Side-chain substitutions in a minibinder against a NIPSNAP family protein

The target is a NIPSNAP family protein from Alphaproteobacteria, or possibly one domain of it. Its binding site spans helices and strands, with nonpolar patches set among several arginines.

Target sequence: MIIEKRTYTLRPGGTAQYMEIYQKFGLRVQTKILGGLVGWYHPEVGELNQIVHMWAYKTLAERTRRRAKLQKTKEWQTYLAKQREAELIIKQDSQILIPASWSPVPKIK

Starting binder, 89 residues: HELEKNIPAGLEPLDRIMYLHILMQMNATDPEKVQAYNDRIEELAKENGFTYKVLKELVFDPNEPPDGEVEVTLPDGETYTLPFVRRDQ

A model of the two together, with the target as the first chain:
């Protein structure tokens, strides 16, 4: 099992608008196709103007397959167009994490 | 080799290819590294009897995200599409 942690740095004051667009247009199709949402967060204190979301996959090959399927959907392309139009993202960071043996096991549908 | 020094030993060839693909995407702003990772993926695929097919030629454009796509097919017919880099969300 692997966990992908994605951190986006947004323009000051952009978090609420980003979350609104995501909830309306991206959340349903992404969670359906990727299947392993671990968590979706934004800082309350500290480095503000960020969002953090984590996805579990059985393997790297499965991650590749699911993300390719997501990219081919009209729903996801509509979401990406709305976020591109809003121009909120300054920076995107990603990490591939390996769970410790005692870590809770995320559900992947 | 520098490209693989932090990849675990003893991985199955497909898993090693998938690690190389992710490292390539993490180095998307370095054309030499991207080319080197892609060349290594092709080499590993061929060494292990996988079919390697270019779906889109690898293109670096100063005004566009890097683009390219390859397909790796295992001997049993299972197929994986490896987009070079588009900044996805």
């Amino acid at each position: 099992m692997i966990i992908e942690k994605r951190t986006y740095t947004l323009r000051p004051g952009g978090t609420a608008q980003y979350m609104e667009i995501y909830q309306k247009f991206g959340l349903r199709v992404q969670t359906k196709i990727l299947g392993g949402l671990v968590g979706w967060y934004h800082p309350e204190v500290g480095e503000l103007n960020q969002i953090v979301h984590m996805w579990a996959y059985k393997t790297l090959a499965e991650r590749t397959r699911r993300r390719a399927k997501l990219q081919k959907t009209k729903e996801w392309q509509t979401y990406l167009a709305k976020q591109r139009e809003a121009e909120l993202i300054i920076k995107q960071d990603s990490q591939i994490l390996i769970p410790a043996s005692w870590s809770p096991v995320p559900k992947i549908k | 080799h520098e490209l693989e020094k932090n990849i675990p030993a003893g991985l199955e060839p497909l898993d090693r290819i998938m690690y190389l693909h992710i490292l390539m995407q993490m180095n998307a702003t370095d054309p030499e590294k991207v080319q080197a990772y892609n060349d290594r993926i092709e080499e590993l695929a061929k060494e292990n009897g996988f079919t390697y097919k270019v779906l889109k030629e690898l293109v670096f454009d100063p005004n566009e995200p890097p683009d390219g796509e390859v397909e790796v097919t295992l001997p049993d017919g299972e197929t994986y599409t490896l987009p070079f880099v588009r900044r996805d969300q």

All structures and outcomes here are computed predictions, not measurements. The binder meets the site through its first helix, its third strand and its C-terminal loop. Each mutant is made from, and compared with, the parent, meaning the best design so far. Substitutions are always in the binder.

1. The substitutions p.His21Leu and p.Gln89Val come together. His21, in the first helix, has no stable target contact, while the terminal Gln89 lies against target Tyr8, Leu80 and Ile89 and hydrogen-bonds to Tyr18 and Tyr79. With both changes, the binder is predicted to bind less tightly. No reliable bound structure emerges. Valine cannot make glutamine's side-chain hydrogen bonds, but either substitution could be responsible.

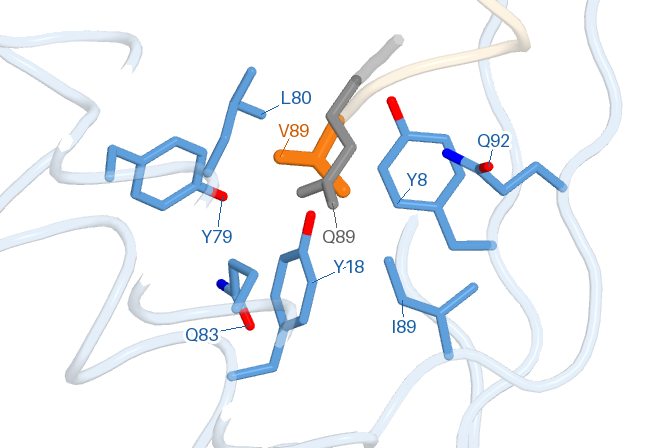
The p.Gln89Val site, with the old side chain gray, the new one orange, and target residues including Tyr8, Tyr18 and Tyr79 blue. Dashes in these pictures mark polar contacts in a single prediction; the text follows the consensus of the predictions, so the two can differ.

2. In the first helix, p.Met18Tyr replaces a methionine resting on target Leu60, Ala61 and Thr64. With tyrosine in place, the binder underperforms the parent in predicted binding. The mutant cannot be placed on the target with confidence; a broad, rigid ring may fit this helical patch poorly.

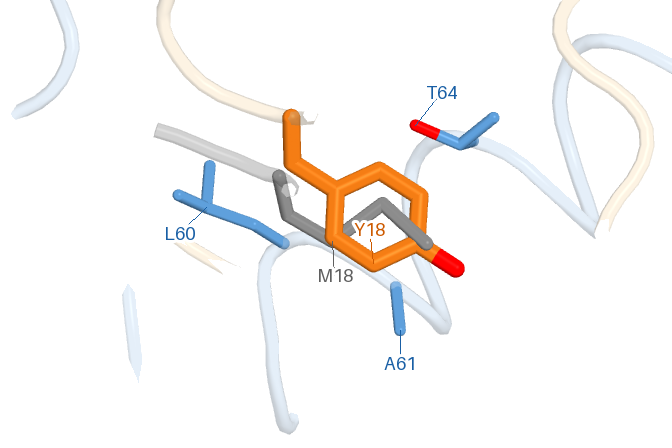
The p.Met18Tyr site beside target Leu60, Ala61 and Thr64.

3. One position along, p.Tyr19Lys changes a residue that touches target Leu60. Assessed for binding, this mutant is expected to bind less strongly than the parent. Its bound arrangement is uncertain, but a charged amine is plausibly a poor partner for leucine.

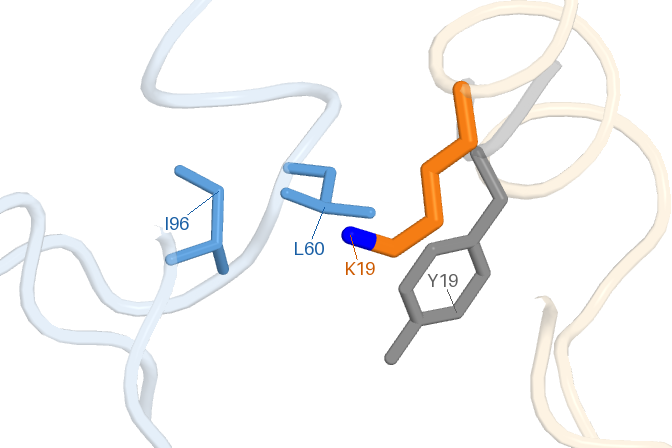
The p.Tyr19Lys mutant laid onto the parent's pose, with target Leu60 and Ile96.

4. In the third strand, p.Glu78Phe replaces a glutamate that forms a salt bridge with target Arg65. Basically, the substitution pushes predicted binding downward. Without a dependable model of the complex, this mutant alone cannot separate the effect of adding a bulky ring from that of removing the charge.

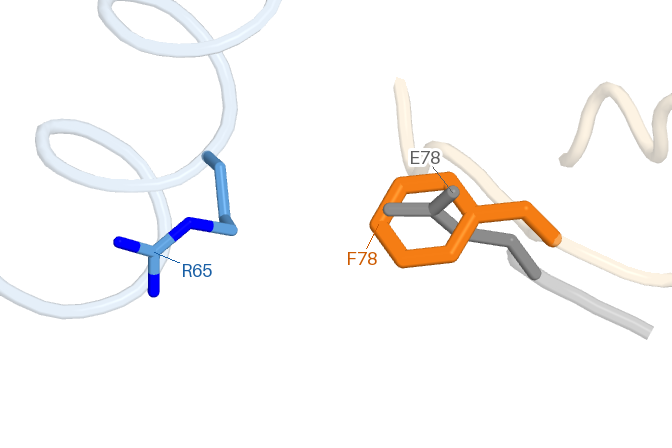
The p.Glu78Phe site beside target Arg65.

5. The pair p.Asp88Tyr and p.Gln89Ile alters the terminal loop, where Asp88 forms salt bridges with target Arg6 and Arg67, and binder Gln89 hydrogen-bonds to the target's tyrosines. As a result of the pair, computed affinity roughly holds, and the parent is kept. Tyr88 lies against and hydrogen-bonds to target Arg67, while binder Ile89 nestles among target Tyr8, Trp76, Tyr79, Leu80, Gln83 and Ile89. New packing may offset the lost polar bonds.

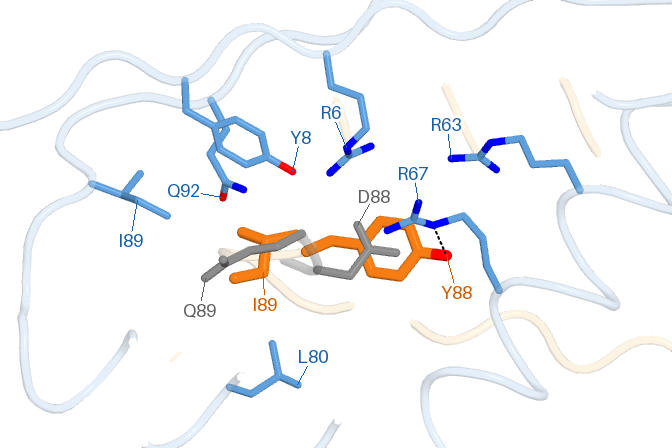
The p.Asp88Tyr and p.Gln89Ile sites with target Arg6, Tyr8, Arg67 and Leu80.

6. In the same loop, p.Arg87Phe replaces an arginine that only grazes target Gln92. Evaluated against the target, the mutant shows a predicted gain in affinity and becomes the parent. Phe87 lies against target Arg67, Ala68 and Gln71, and a neutral ring probably suits this arginine-rich area better than another positive charge. Elsewhere, binder Leu14 and Asp15 gain contacts around target Ala61, while binder Asp88 loses its salt bridge to target Arg67.

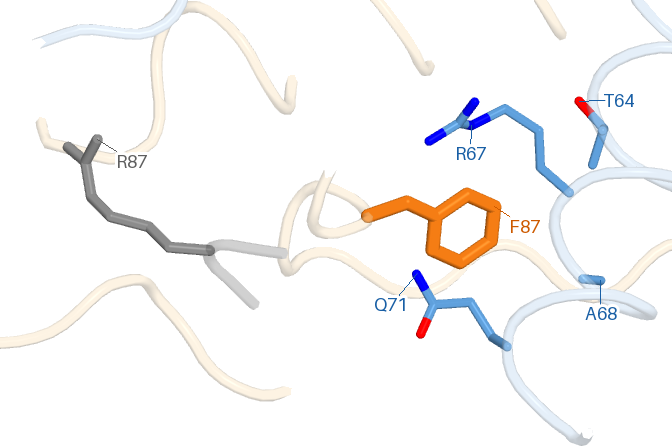
The p.Arg87Phe site, with the old binder laid onto the new pose, near target Arg67, Ala68 and Gln71.

7. This mutant combines p.Ile22Asp and p.Phe87Trp. Ile22, in the first helix, touches target Arg63 and Ile96, and binder Phe87 touches target Arg67, Ala68 and Gln71. With both substitutions, the modelled binder appears to bind far less tightly. It finds no convincing position on the target. A charge beside target Ile96 or an oversized ring in the loop could each be the cause.

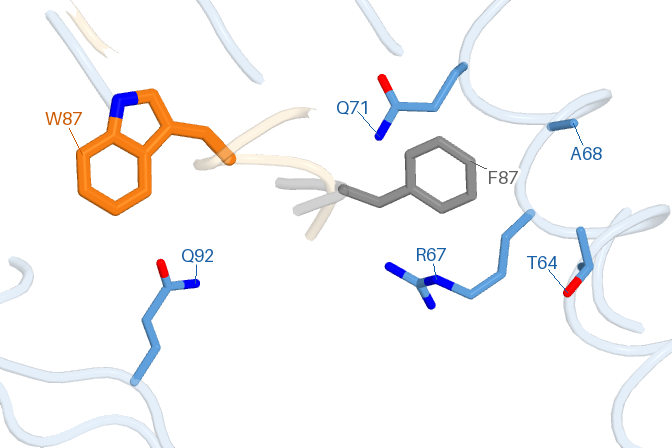
The p.Phe87Trp site laid onto the parent's pose, with target Arg67, Ala68 and Gln71.

8. The substitution p.Glu78Ile again replaces the strand glutamate paired with target Arg65. With isoleucine in place, the binder about matches the parent in predicted binding, and the change is not kept. Ile78 makes no lasting target contact, while binder Asp88 regains its salt bridge to target Arg67. The Glu78 bridge thus seems dispensable, or at least offset by other contacts, which suggests that phenylalanine's ring was the earlier problem.

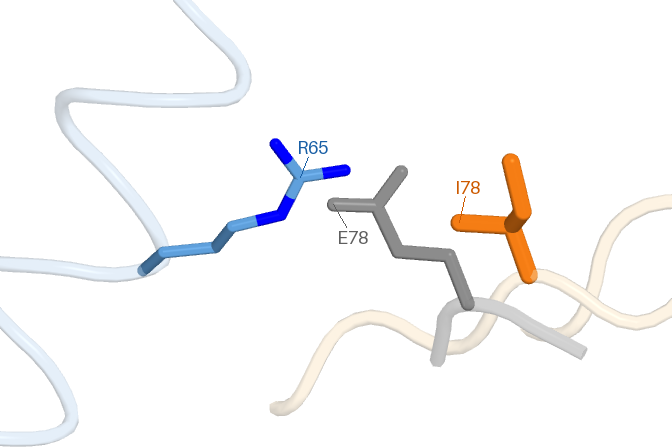
The p.Glu78Ile site beside target Arg65.

9. The substitution p.Met18Ala shortens the helix side chain lying on target Leu60, Ala61 and Thr64. This mutant is computed to bind much less strongly than the parent. No trustworthy complex results, but a lone methyl group is probably too small to cover the patch.

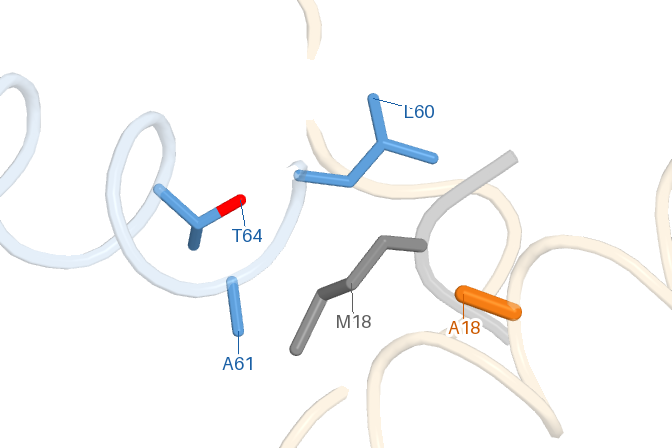
The p.Met18Ala site with target Leu60, Ala61 and Thr64.

10. The substitution p.Met18Leu puts a branched side chain where methionine meets target Leu60, Ala61 and Thr64. It pushes predicted binding sharply upward, and this mutant becomes the parent. Leu18 touches the same residues, so the contact partners alone do not explain the gain. Leucine may fill the space more snugly and give up less flexibility on binding. Elsewhere, binder Met26, Pro83 and Phe87 gain contacts with target Ser94, Gln71 and Ile89, respectively, while those gained earlier by binder Leu14 and Asp15 disappear.

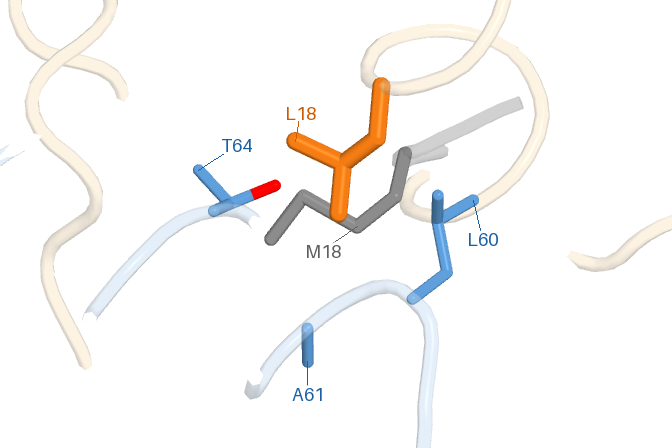
The p.Met18Leu site with target Leu60, Ala61 and Thr64.

11. In the first helix, p.Ile22Lys replaces the isoleucine lying against target Arg63 and Ile96. As a result, predicted affinity decreases greatly. Lys22 still touches target Ile96 and gains a salt bridge to Glu4 and a hydrogen bond to Ser94, but it sits close to target Arg6 and Arg63. Repulsion and the cost of burying a charge likely outweigh the new bonds.

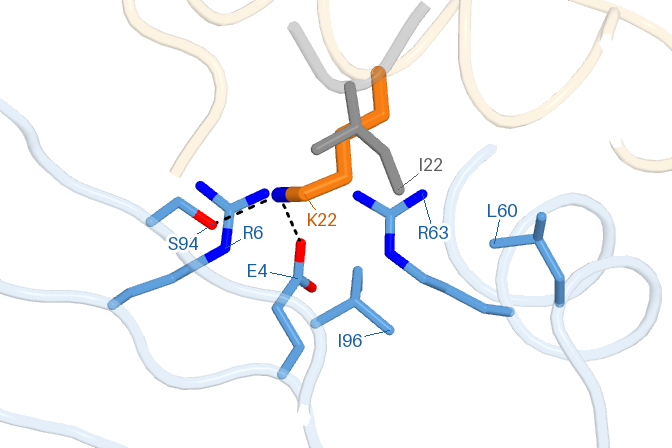
The p.Ile22Lys site among target Glu4, Arg6, Arg63, Ser94 and Ile96.

12. Here p.Leu18His accompanies p.Glu69Arg. Leu18 covers target Leu60, Ala61 and Thr64, while Glu69, in the binder's second strand, just brushes target Lys72. Against the target, the mutant shows a large loss in computed affinity. Its binding geometry is unresolved. A polar ring at position 18 may fit poorly, as tyrosine seems to, although the charge reversal could also contribute.

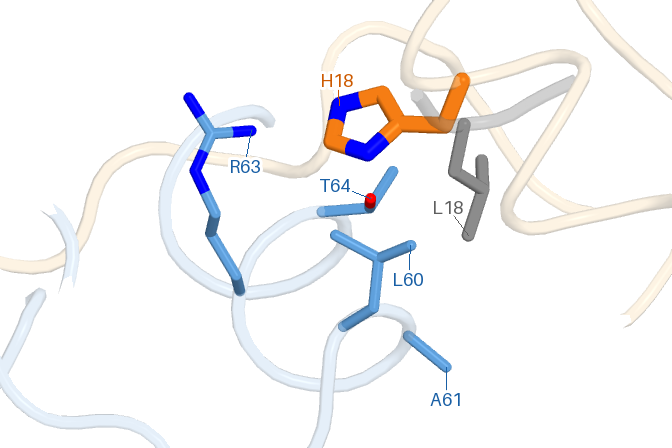
The p.Leu18His site laid onto the parent's pose, with target Leu60, Ala61 and Thr64.

13. The substitution p.Asp15Lys reverses the charge of a first-helix residue touching target Leu60. With lysine, the binder is predicted to bind less tightly. Lys15 still touches that leucine, so the contacts leave the result unexplained. Added positive charge may be unwelcome near this basic site.

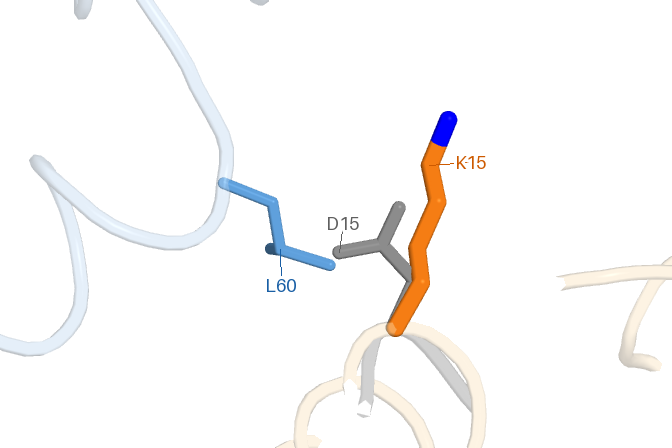
The p.Asp15Lys site beside target Leu60.

14. This mutant carries p.Met26Asn and p.Tyr80Ile. Met26, in the first helix, touches target Ser94, and Tyr80, in the binder's third strand, rests on target Ala61 and Thr64. With both in place, the binder roughly equals the parent in modelled binding, and the parent stays. Asn26 lies against target Asp93 and Ser94 and hydrogen-bonds to the Ser94 backbone, while binder Ile80 keeps only target Thr64. A gain and a loss may cancel, or both changes may be neutral.

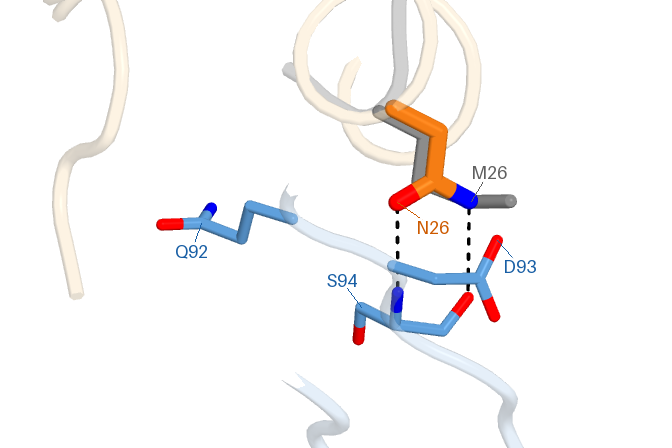
The p.Met26Asn site with target Gln92, Asp93 and Ser94.

15. The pair p.Asp88Leu and p.Gln89Ile changes the terminal loop. Asp88 pairs with target Arg6 and Arg67, and binder Gln89 hydrogen-bonds to target Tyr18 and Tyr79 within an aromatic pocket. The mutant is expected to bind less strongly than the parent. Binder Ile89 occupies the pocket without those bonds, and Leu88 makes only a backbone hydrogen bond to target Gln92. Unlike tyrosine in mutant 5, leucine seems to offer the arginines nothing in return, though the parents differ.

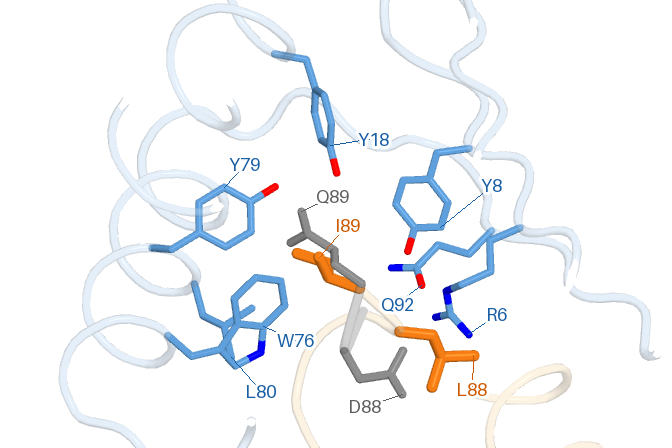
The p.Asp88Leu and p.Gln89Ile sites with target Arg6, Tyr18, Tyr79 and Gln92.

16. Here p.Pro65Asn joins p.Leu82Asn. Pro65, in a binder loop, leans on target Arg84, while Leu82, in the binder's third strand, scarcely reaches target Thr64. Together they push predicted binding steeply downward. No well-defined complex is obtained. Losing proline's rigidity or leucine's nonpolar bulk might unsettle the binder's own shape, but the two effects cannot be separated.

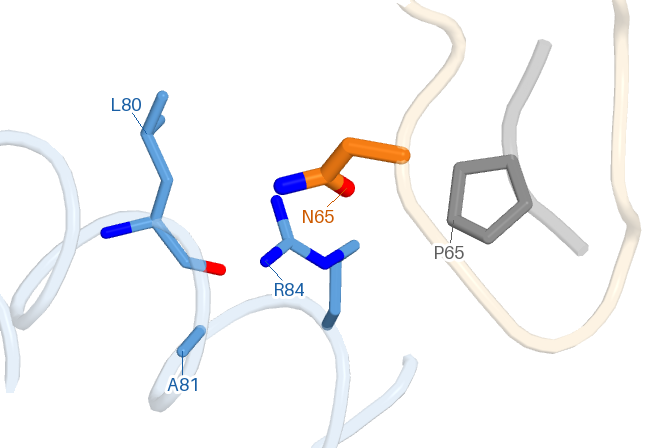
The p.Pro65Asn site laid onto the parent's pose, with target Leu80, Ala81 and Arg84.

17. The substitutions p.Tyr19Leu and p.Met26Asn both lie in the first helix. Tyr19 touches target Leu60 and Ile96, and binder Met26 touches target Ser94. As a result of the pair, computed affinity increases, and both are kept. Leu19 retains the same nonpolar partners, while Asn26 again meets target Asp93 and hydrogen-bonds to the Ser94 backbone. A better aliphatic fit, the new hydrogen bond or both may help, since neither substitution is tested alone.

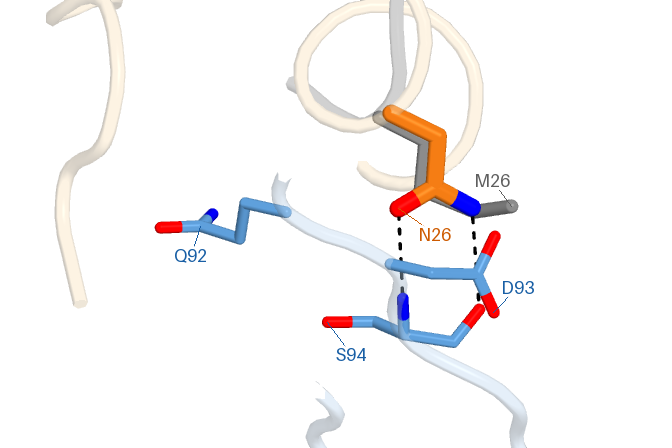
The p.Met26Asn site beside target Gln92, Asp93 and Ser94.

The best design overall is mutant 17, which carries p.Met18Leu, p.Tyr19Leu, p.Met26Asn and p.Arg87Phe and is predicted to bind far better than the start.

Final binder: HELEKNIPAGLEPLDRILLLHILMQNNATDPEKVQAYNDRIEELAKENGFTYKVLKELVFDPNEPPDGEVEVTLPDGETYTLPFVRFDQ

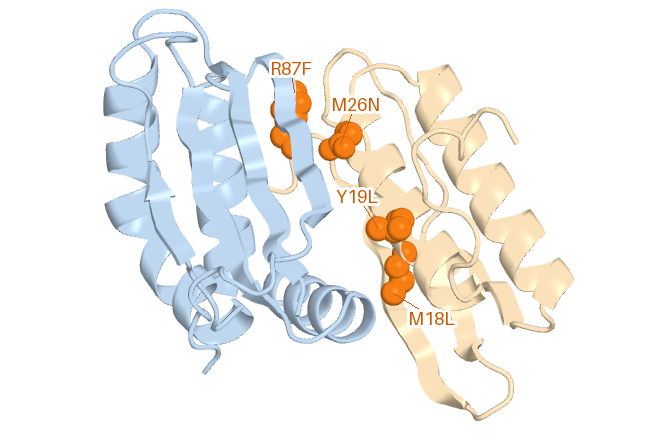
The whole final complex, with the target pale blue, the binder pale orange and side chains that differ from the start as orange spheres.

Against this target, the predictions favor a binder helix with medium-sized aliphatic side chains at positions 18, 19 and 22, covering target Leu60, Ala61, Thr64 and Ile96. Leucine at 18 has the clearest support, while leucine at 19 and the backbone-bonding asparagine at 26 are supported as a pair.

In the terminal loop, they favor phenylalanine at 87, although its modelled partners shift, ending as target Ile89 through Gln92. Aspartate at 88 complements target Arg6 and Arg67, and glutamine at 89 both fills the aromatic pocket and hydrogen-bonds within it. Tyrosine with isoleucine is a comparable pair at these two positions in the starting design.

The predictions disfavor a tiny or ring-bearing side chain at 18, lysine at 15, 19 or 22, and phenylalanine at 78. Overall, they reward well-fitted nonpolar packing, with positive charge kept away from the target's arginines, more consistently than they reward salt bridges.